User: What surface of the target does this binder cover? The target is a DUF3291 domain-containing protein from Bacteroidota, possibly just one domain of it, and the binder is a nanobody.

Target: MIISTTELRVKDLLQLPLFFRLSKASVEQARRAPGNLQVSVRGTLLSGMTLTAWKDEASMMAYRNSGAHAEAMRNLKKVTRRYRTIWYEADGIPNWKEARQKLLQKPFREF

Starting nanobody: QVQLVESGGGLVQPGGSLRLSCAASGFISRIFYMGWYRQAPGKQRELVARFIDDGGTNYADSVKGRFTISGDNAKNTVYLQMNSLKPEDTAVYYCNANVLGPGSPFSTENYWGQGTQVTVSS

A model of the two together, with the target as the first chain:
């Protein structure tokens, strides 16, 4: 299975409504996406971390490149201050601690 | 806290049927989906069926036409009717619930049952 973990921070309070709308739509798409095994989202008002599990890389990429998630990616600079992501092959769905340890291997991209 | 209790597992012959049920209890704000996953020894956990709060369903390709997921929102309960069972359906079946969590309006928490064994054997 493929594990995808993302951490991001909202640009500022002015972008919060758009950030929430895009994030909610992306999460709803993930729950319905072919090959999705789990959707997990944790966060505060200004920060979020997502963990999604996928049958294979093709399923994950089909989700990421379409629909609401593709719209969210087109708006990333507008609504996001910083962002990092990792995906990797795993034998099971990690807990949040394990997922965060993997994510720490990646630098933030600042906007 | 949310607790999930599975029931309905057991030993059955090939071609037989079983009905799994899972009831969620505790403090439940909103359930986004409930579903069934399975794990055979030495294999990865896989999604079997998911019941989404908008009425949508997802099935693994290997169970389509044989398994049916249904929900009773009033009882926070999901059911999996398993028909035409095959030896490859042998696994521990886990109930999962994806529930609104604290923090943001789209935060989620995932809860898991302890699992119920399904064995399909002559």
């Amino acid at each position: 299975m493929i594990i995808s973990t993302t951490e991001l921070r909202v640009k500022d309070l002015l972008q919060l409504p758009l950030f929430f709308r895009l994030s909610k739509a992306s999460v709803e798409q993930a729950r319905r996406a072919p090959g999705n095994l789990q959707v997990s989202v944790r966060g505060t008002l200004l920060s979020g971390m997502t963990l999604t599990a996928w049958k294979d890389e093709a399923s994950m990429m089909a989700y990421r490149n379409s629909g609401a998630h593709a719209e969210a990616m087109r708006n990333l600079k507008k609504v996001t201050r910083r962002y990092r992501t990792i995906w990797y092959e795993a034998d099971g769905i990690p807990n949040w601690k394990e997922a965060r340890q993997k994510l720490l291997q990646k630098p933030f991209r600042e906007f | 806290q949310v607790q999930l209790v599975e029931s309905g597992g057991g030993l059955v012959q090939p071609g037989g049927s079983l009905r799994l049920s899972c009831a969620a209890s505790g403090f439940i704000s909103r359930i986004f989906y409930m579903g069934w996953y399975r794990q055979a020894p030495g294999k990865q956990r896989e999604l079997v069926a998911r019941f989404i709060d908008d009425g949508g369903t997802n099935y693994a390709d290997s169970v389509k036409g044989r398994f049916t997921i249904s929900g009773d929102n009033a009882k926070n309960t999901v059911y999996l009717q398993m028909n035409s069972l095959k030896p490859e359906d042998t696994a521990v079946y886990y109930c999962n619930a994806n529930v609104l969590g604290p923090g943001s309006p789209f935060s989620t928490e995932n809860y898991w049952g302890q699992g119920t064994q399904v064995t399909v054997s002559s």

Reply: It covers a helix carrying target residues F20, K24, R31 and R32, and the neighboring strand that begins at L37. Numbering runs sequentially along each chain, without an antibody scheme. All structures and outcomes here are model predictions, not experimental measurements.

User: If you tried Y33->D in the binder, what outcome for binding would you anticipate?

Reply: A predicted decline. In CDR1, Y33 rests against target R31 and hydrogen-bonds to the backbone of target V39. Aspartate hardly reaches either, so its charge apparently cannot make up for the missing ring.

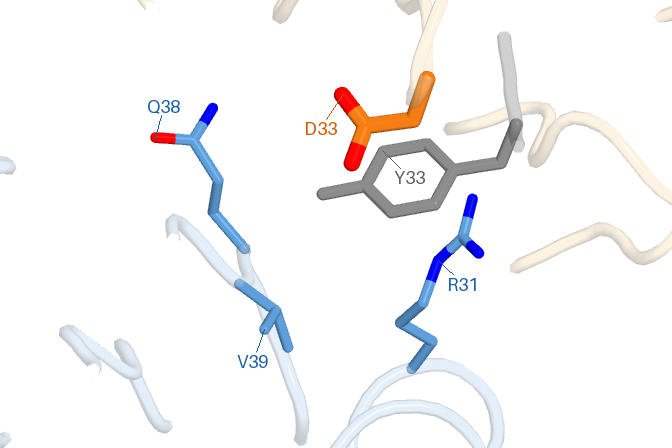
Y33->D beside target R31, Q38 and V39, with the old side chain gray, the new one orange and target residues blue. Here and below, any dashes link polar atoms that lie close in one sampled model; the text follows the consensus of the predictions, so the two can differ.

User: Tell me whether the F32->N + R50->L mutant gains or loses affinity.

Reply: It loses a great deal of predicted affinity. Binder F32 normally lies against target R31, while R50 in CDR2 hydrogen-bonds to target N36 and the backbones of R31 and L37. Leucine cannot make such bonds, but the mutant has no reliable pose, and either replacement could be responsible.

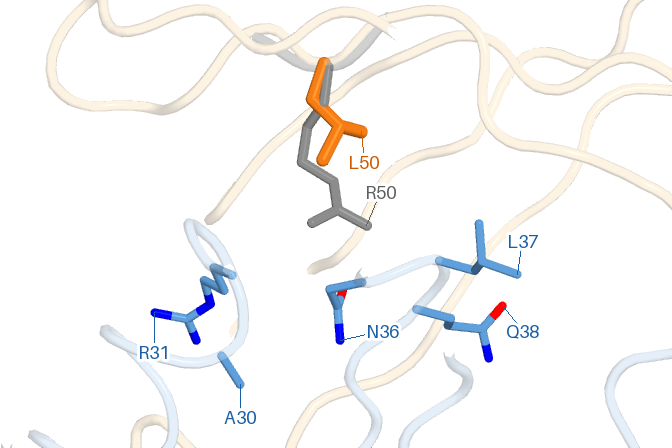
R50->L, overlaid on the earlier design's pose, near target R31, N36 and L37.

User: What's N110->S likely to do to binding?

Reply: Likely diminish it sharply. N110 in CDR3 sits against target Q38 and hydrogen-bonds to S40 and the V39 backbone. Serine only grazes Q38 and S40. It is polar too, but seems too short to bridge to the strand.

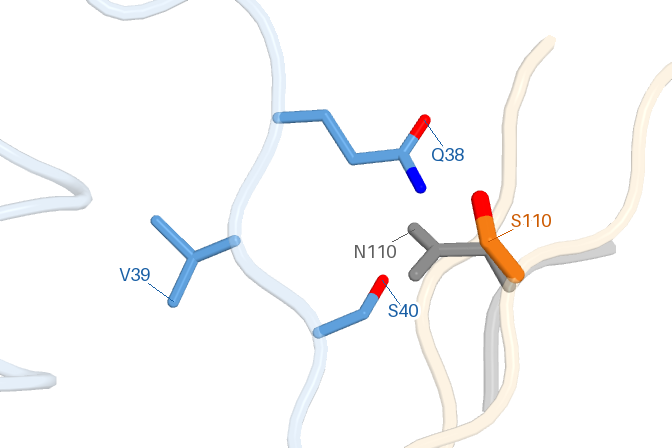
N110->S beside target Q38, V39 and S40.

User: What would you anticipate from F32->S + P105->V?

Reply: A decline in predicted binding. Serine trades the ring's packing on target R31 for hydrogen bonds to it, while valine in CDR3 touches target F20 as proline does. Losing the ring or the proline's stiffness may outweigh the new bonds.

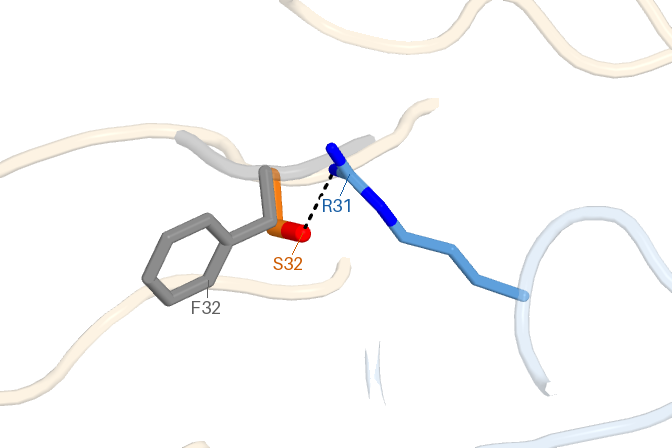
F32->S beside target R31.

User: Does I52->F + S107->D gain or lose affinity?

Reply: It gains predicted affinity and becomes the working design. In CDR2, I52 contacts target R32, whereas phenylalanine covers both R31 and R32. In CDR3, S107 only brushes target V41, R42 and G43, whereas aspartate settles against R42. Aromatic faces and negative charges both suit arginine, so either could help, even though binder Y33 loses its bond to target V39.

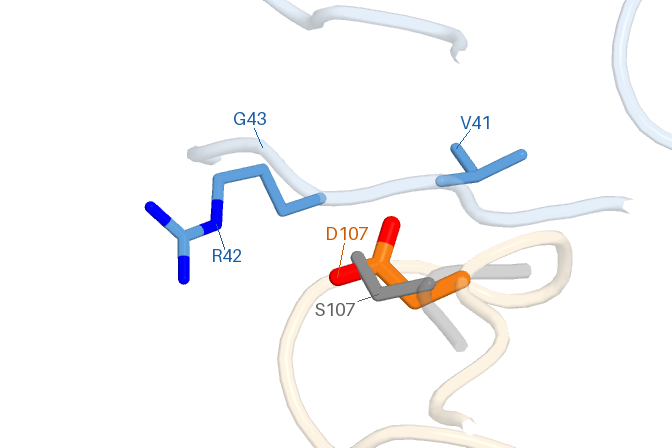
S107->D beside target V41, R42 and G43.

User: What's N58->L likely to do?

Reply: Likely enhance binding, and the working design takes it on. N58 in CDR2 has no lasting target contact, but leucine lies against target R32. Covering the arginine's hydrocarbon stem plausibly explains the gain, which comes despite binder D53 losing a salt bridge to that residue.

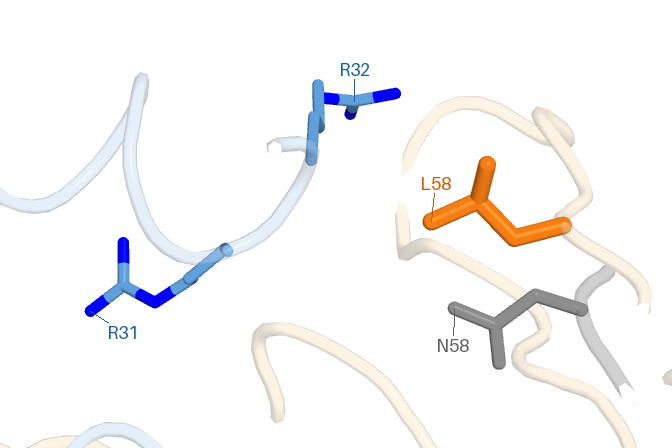
N58->L near target R31 and R32.

User: If you tried D53->S + S104->R, what would you anticipate?

Reply: A predicted improvement, and both replacements join the working design. Binder position 53 makes no stable contact before or after. In CDR3, S104 touches only target F20, while arginine also reaches G43 and T44 and hydrogen-bonds to the R42 backbone. That reach is a plausible cause, though no mutant isolates it.

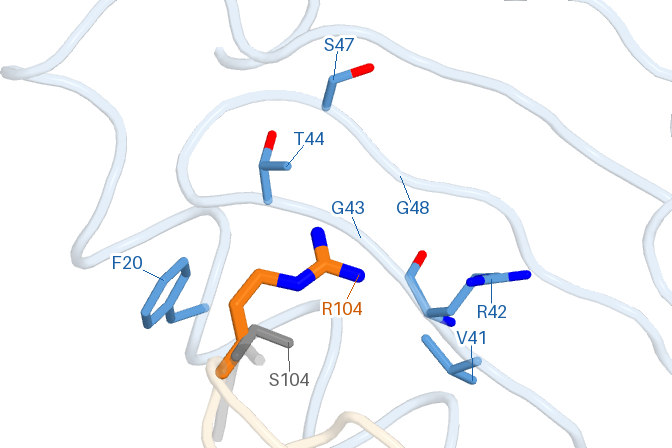
S104->R among target F20, R42, G43 and T44.

User: Tell me whether D54->N + N110->Y gains or loses affinity.

Reply: It loses heavily in the prediction, with no dependable pose. Neutralizing binder D54 removes the charge behind its salt bridge to target R32. Tyrosine is also much bulkier than the asparagine that bonds to target V39 and S40. Either could disrupt the fit.

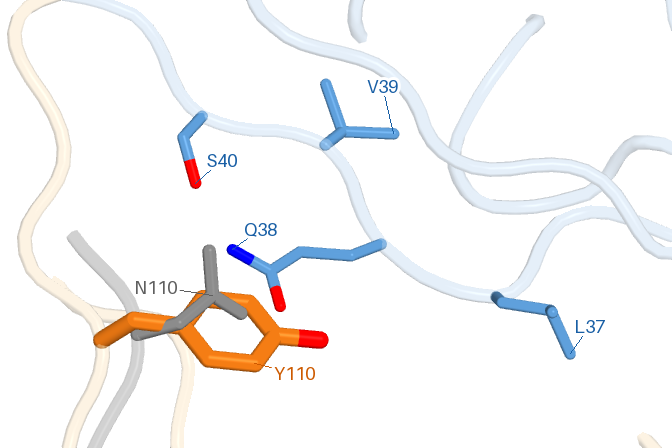
N110->Y near target Q38, V39 and S40.

User: What's R50->K likely to do to binding?

Reply: Likely nothing much, so the working design keeps arginine. Lysine retains the hydrogen bond to the backbone of target R31 but drops those to L37 and N36. A long, positive side chain that reaches R31 may be enough here.

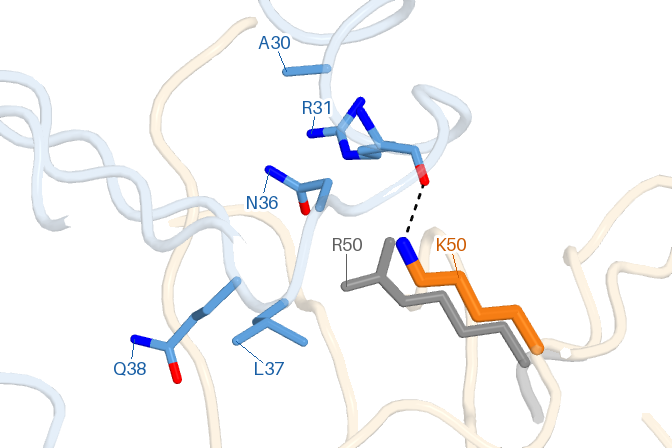
R50->K beside target R31, N36 and L37.

User: What outcome would you anticipate for F106->W + T108->M?

Reply: A steep predicted decline. In CDR3, F106 nestles among target F19, F20, S23, K24 and V41. Tryptophan keeps F20 and V41 but shifts toward T44 and G48. Methionine adds packing on target V27, R31 and V41, yet loses threonine's side-chain bonds to the V39 and V41 backbones. Binder R104 also leaves target F20, suggesting that the added bulk displaces the loop.

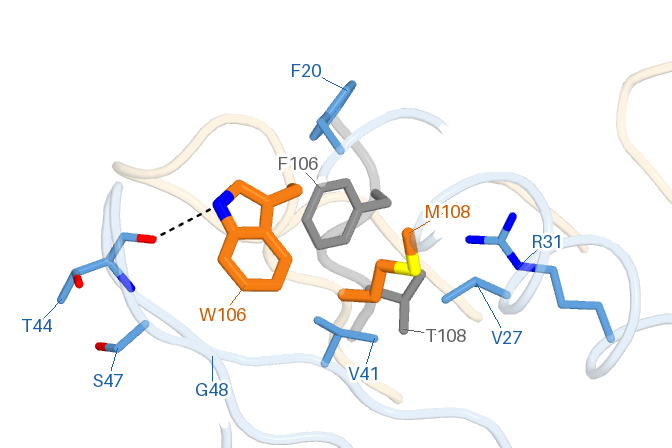
F106->W + T108->M among target F20, V27, R31, V41, T44 and G48.

User: Does F32->I + D107->F gain or lose affinity?

Reply: It loses a lot, according to the model. Isoleucine still contacts target R31. Phenylalanine at 107 touches target R42 and G43 instead of V41 and R42, and removes a negative charge beside that arginine. Binder R104 loses its hold on target F20 and R42, so a disturbed CDR3 may contribute.

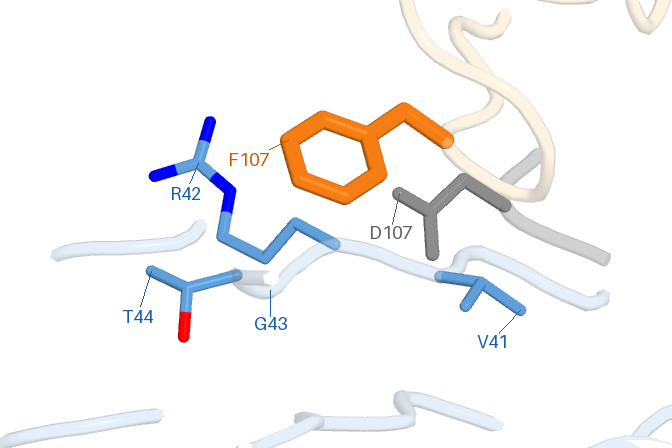
D107->F beside target V41, R42 and G43.

User: What's F52->D + N110->L likely to do?

Reply: Likely diminish binding greatly, and no trustworthy pose emerges. Aspartate removes the ring covering target R31 and R32. Leucine is close to asparagine in size, but its side chain cannot hydrogen-bond to target V39 or S40. The two effects cannot be separated.

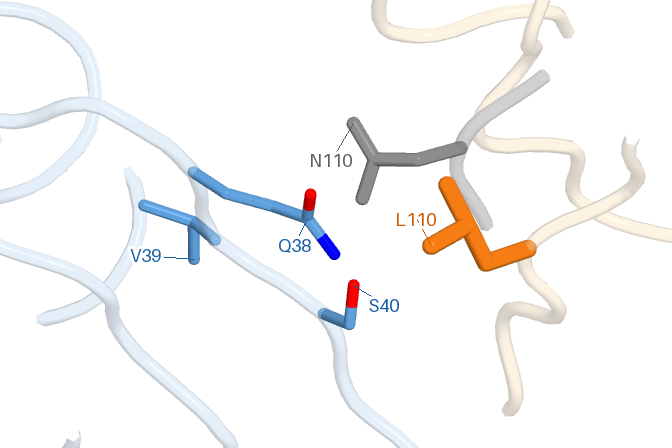
N110->L near target Q38, V39 and S40.

User: If you tried F106->G, what would you anticipate?

Reply: A predicted decline. Glycine gives up the ring's contacts with target F19, F20, S23 and K24 and scarcely meets V41. This probably leaves a largely hydrophobic patch between helix and strand uncovered.

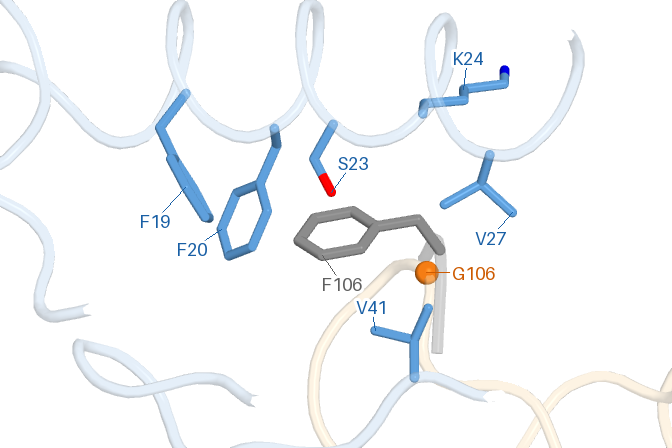
F106->G beside target F19, F20, S23, K24 and V41.

User: Tell me whether F52->W + P105->R gains or loses affinity.

Reply: It loses predicted affinity. Tryptophan keeps target R32 but lets go of R31, and binder L58 also comes off R32. Arginine replaces proline's contact with target F20 with a positive charge near target K24. Crowding, repulsion or both could explain the drop.

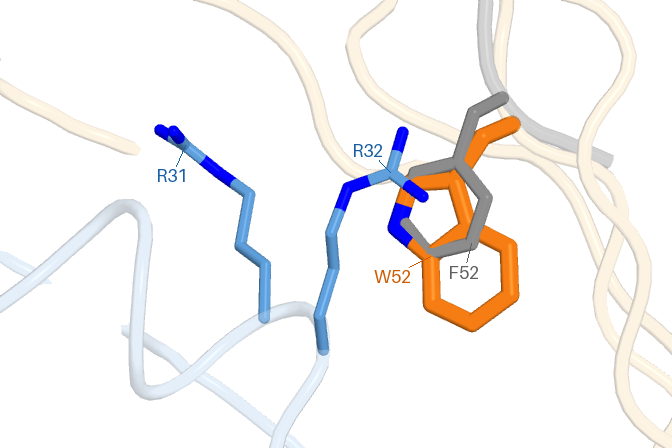
F52->W beside target R31 and R32.

User: What's F106->R likely to do to binding?

Reply: Likely diminish it. Arginine finds no consistent contact where phenylalanine spans the target's helix and V41, and binder R104 slips off target F20 and G43. A positive charge seems ill suited to a greasy patch bordered by target K24.

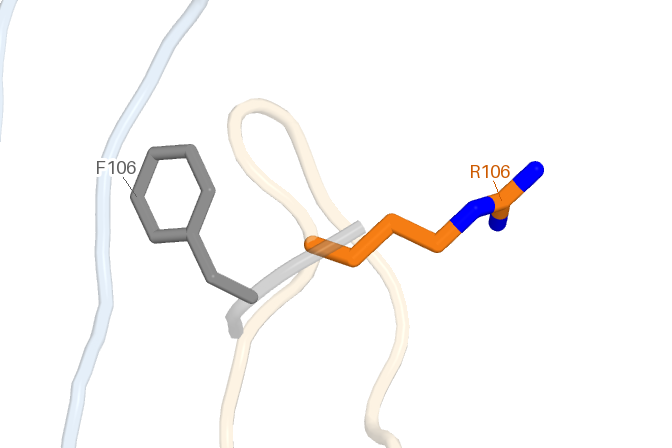
F106->R, with the old binder overlaid on the new pose and no target residue close enough to draw.

User: What would you anticipate from F32->G?

Reply: A decline in computed binding. Glycine hardly contacts target R31, where the ring lies against it. This lone replacement suggests that the packing matters, although glycine may also loosen CDR1.

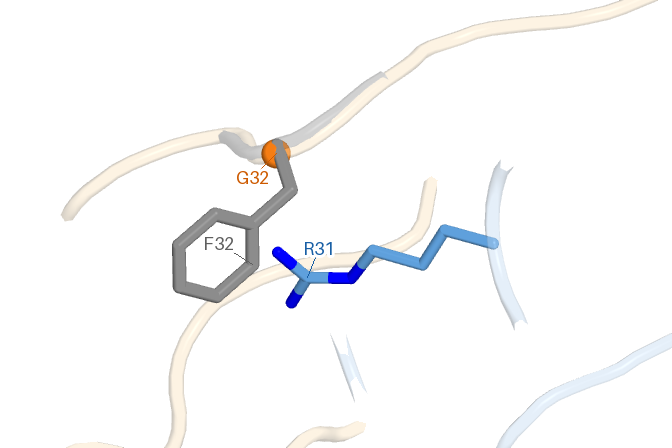
F32->G beside target R31.

User: Does R50->I + N98->Y gain or lose affinity?

Reply: It loses much of its predicted affinity and has no convincing pose. Isoleucine cannot supply arginine's hydrogen bonds to target R31, N36 and L37. N98 in CDR3 bonds to target R31 and the V39 backbone, in a space that may be too tight for tyrosine. Neither can be blamed alone.

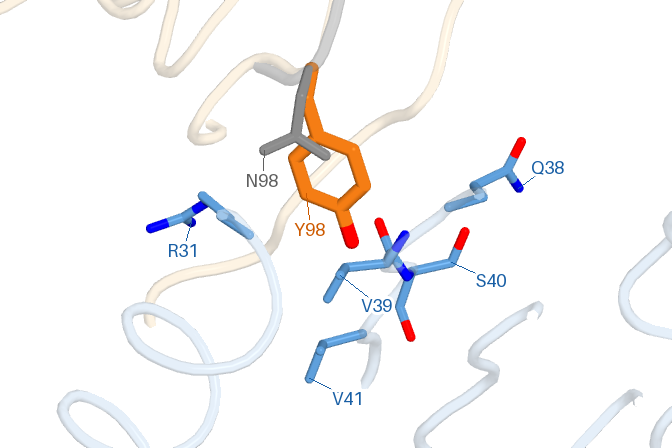
N98->Y, overlaid on the earlier design's pose, near target R31, V39 and S40.

User: What's Y33->L + F52->Y likely to do?

Reply: Likely diminish binding. Leucine still touches target R31, and tyrosine keeps both target arginines while adding a hydrogen bond to the R31 backbone. Binder L58 loses its contact with target R32, but otherwise the contacts do little to explain the decline.

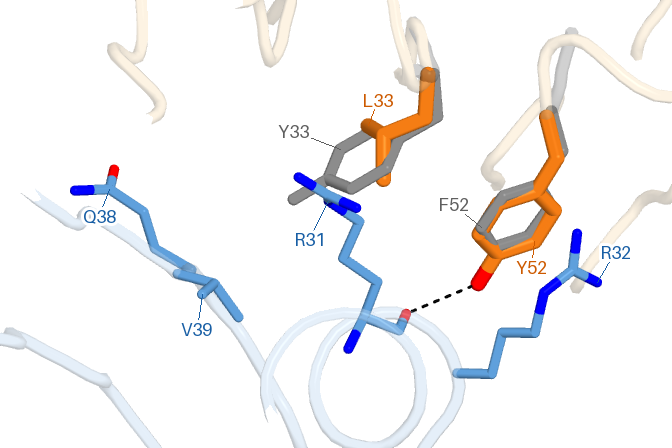
Y33->L + F52->Y near target R31, R32, Q38 and V39.

User: Which design comes out best overall?

Reply: The one carrying I52->F + D53->S + N58->L + S104->R + S107->D. It is predicted to bind far better than the start, with a confidently modelled interface.

Final nanobody: QVQLVESGGGLVQPGGSLRLSCAASGFISRIFYMGWYRQAPGKQRELVARFFSDGGTLYADSVKGRFTISGDNAKNTVYLQMNSLKPEDTAVYYCNANVLGPGRPFDTENYWGQGTQVTVSS

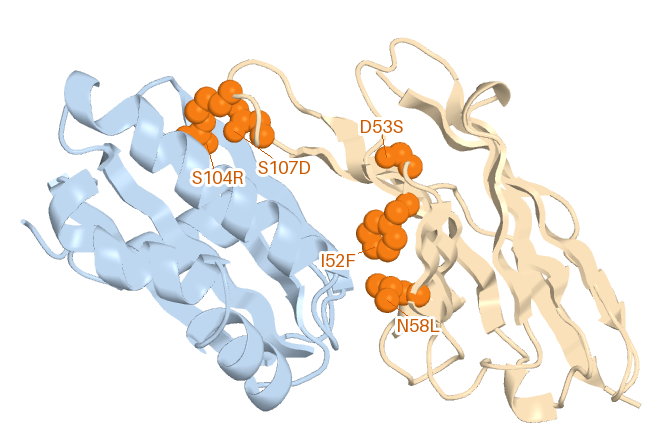
The whole final complex, with the target pale blue, the binder pale orange and side chains that differ from the start as orange spheres.

User: What does this target want from a binder?

Reply: The predictions favor covering target R31 and R32 with aromatic rings at binder positions 32, 33 and 52 and leucine at 58, alongside the salt bridge from D54. At binder position 50, arginine and lysine serve about equally.

Along the target strand from Q38 to V41, they favor compact hydrogen-bonding side chains at binder N98, T108 and N110, with the clearest evidence for N110. Binder F106 suits the patch around target F20 and V41, flanked by R104, P105 and D107, with the aspartate beside target R42.

They disfavor shrinking binder residues 32, 33, 106 or 110, and putting a positive charge at 106. With less certainty, because these replacements come in pairs, they also argue against arginine at 105, tryptophan at 52 or 106, and hydrophobic or bulky side chains at 50, 98, 107, 108 and 110.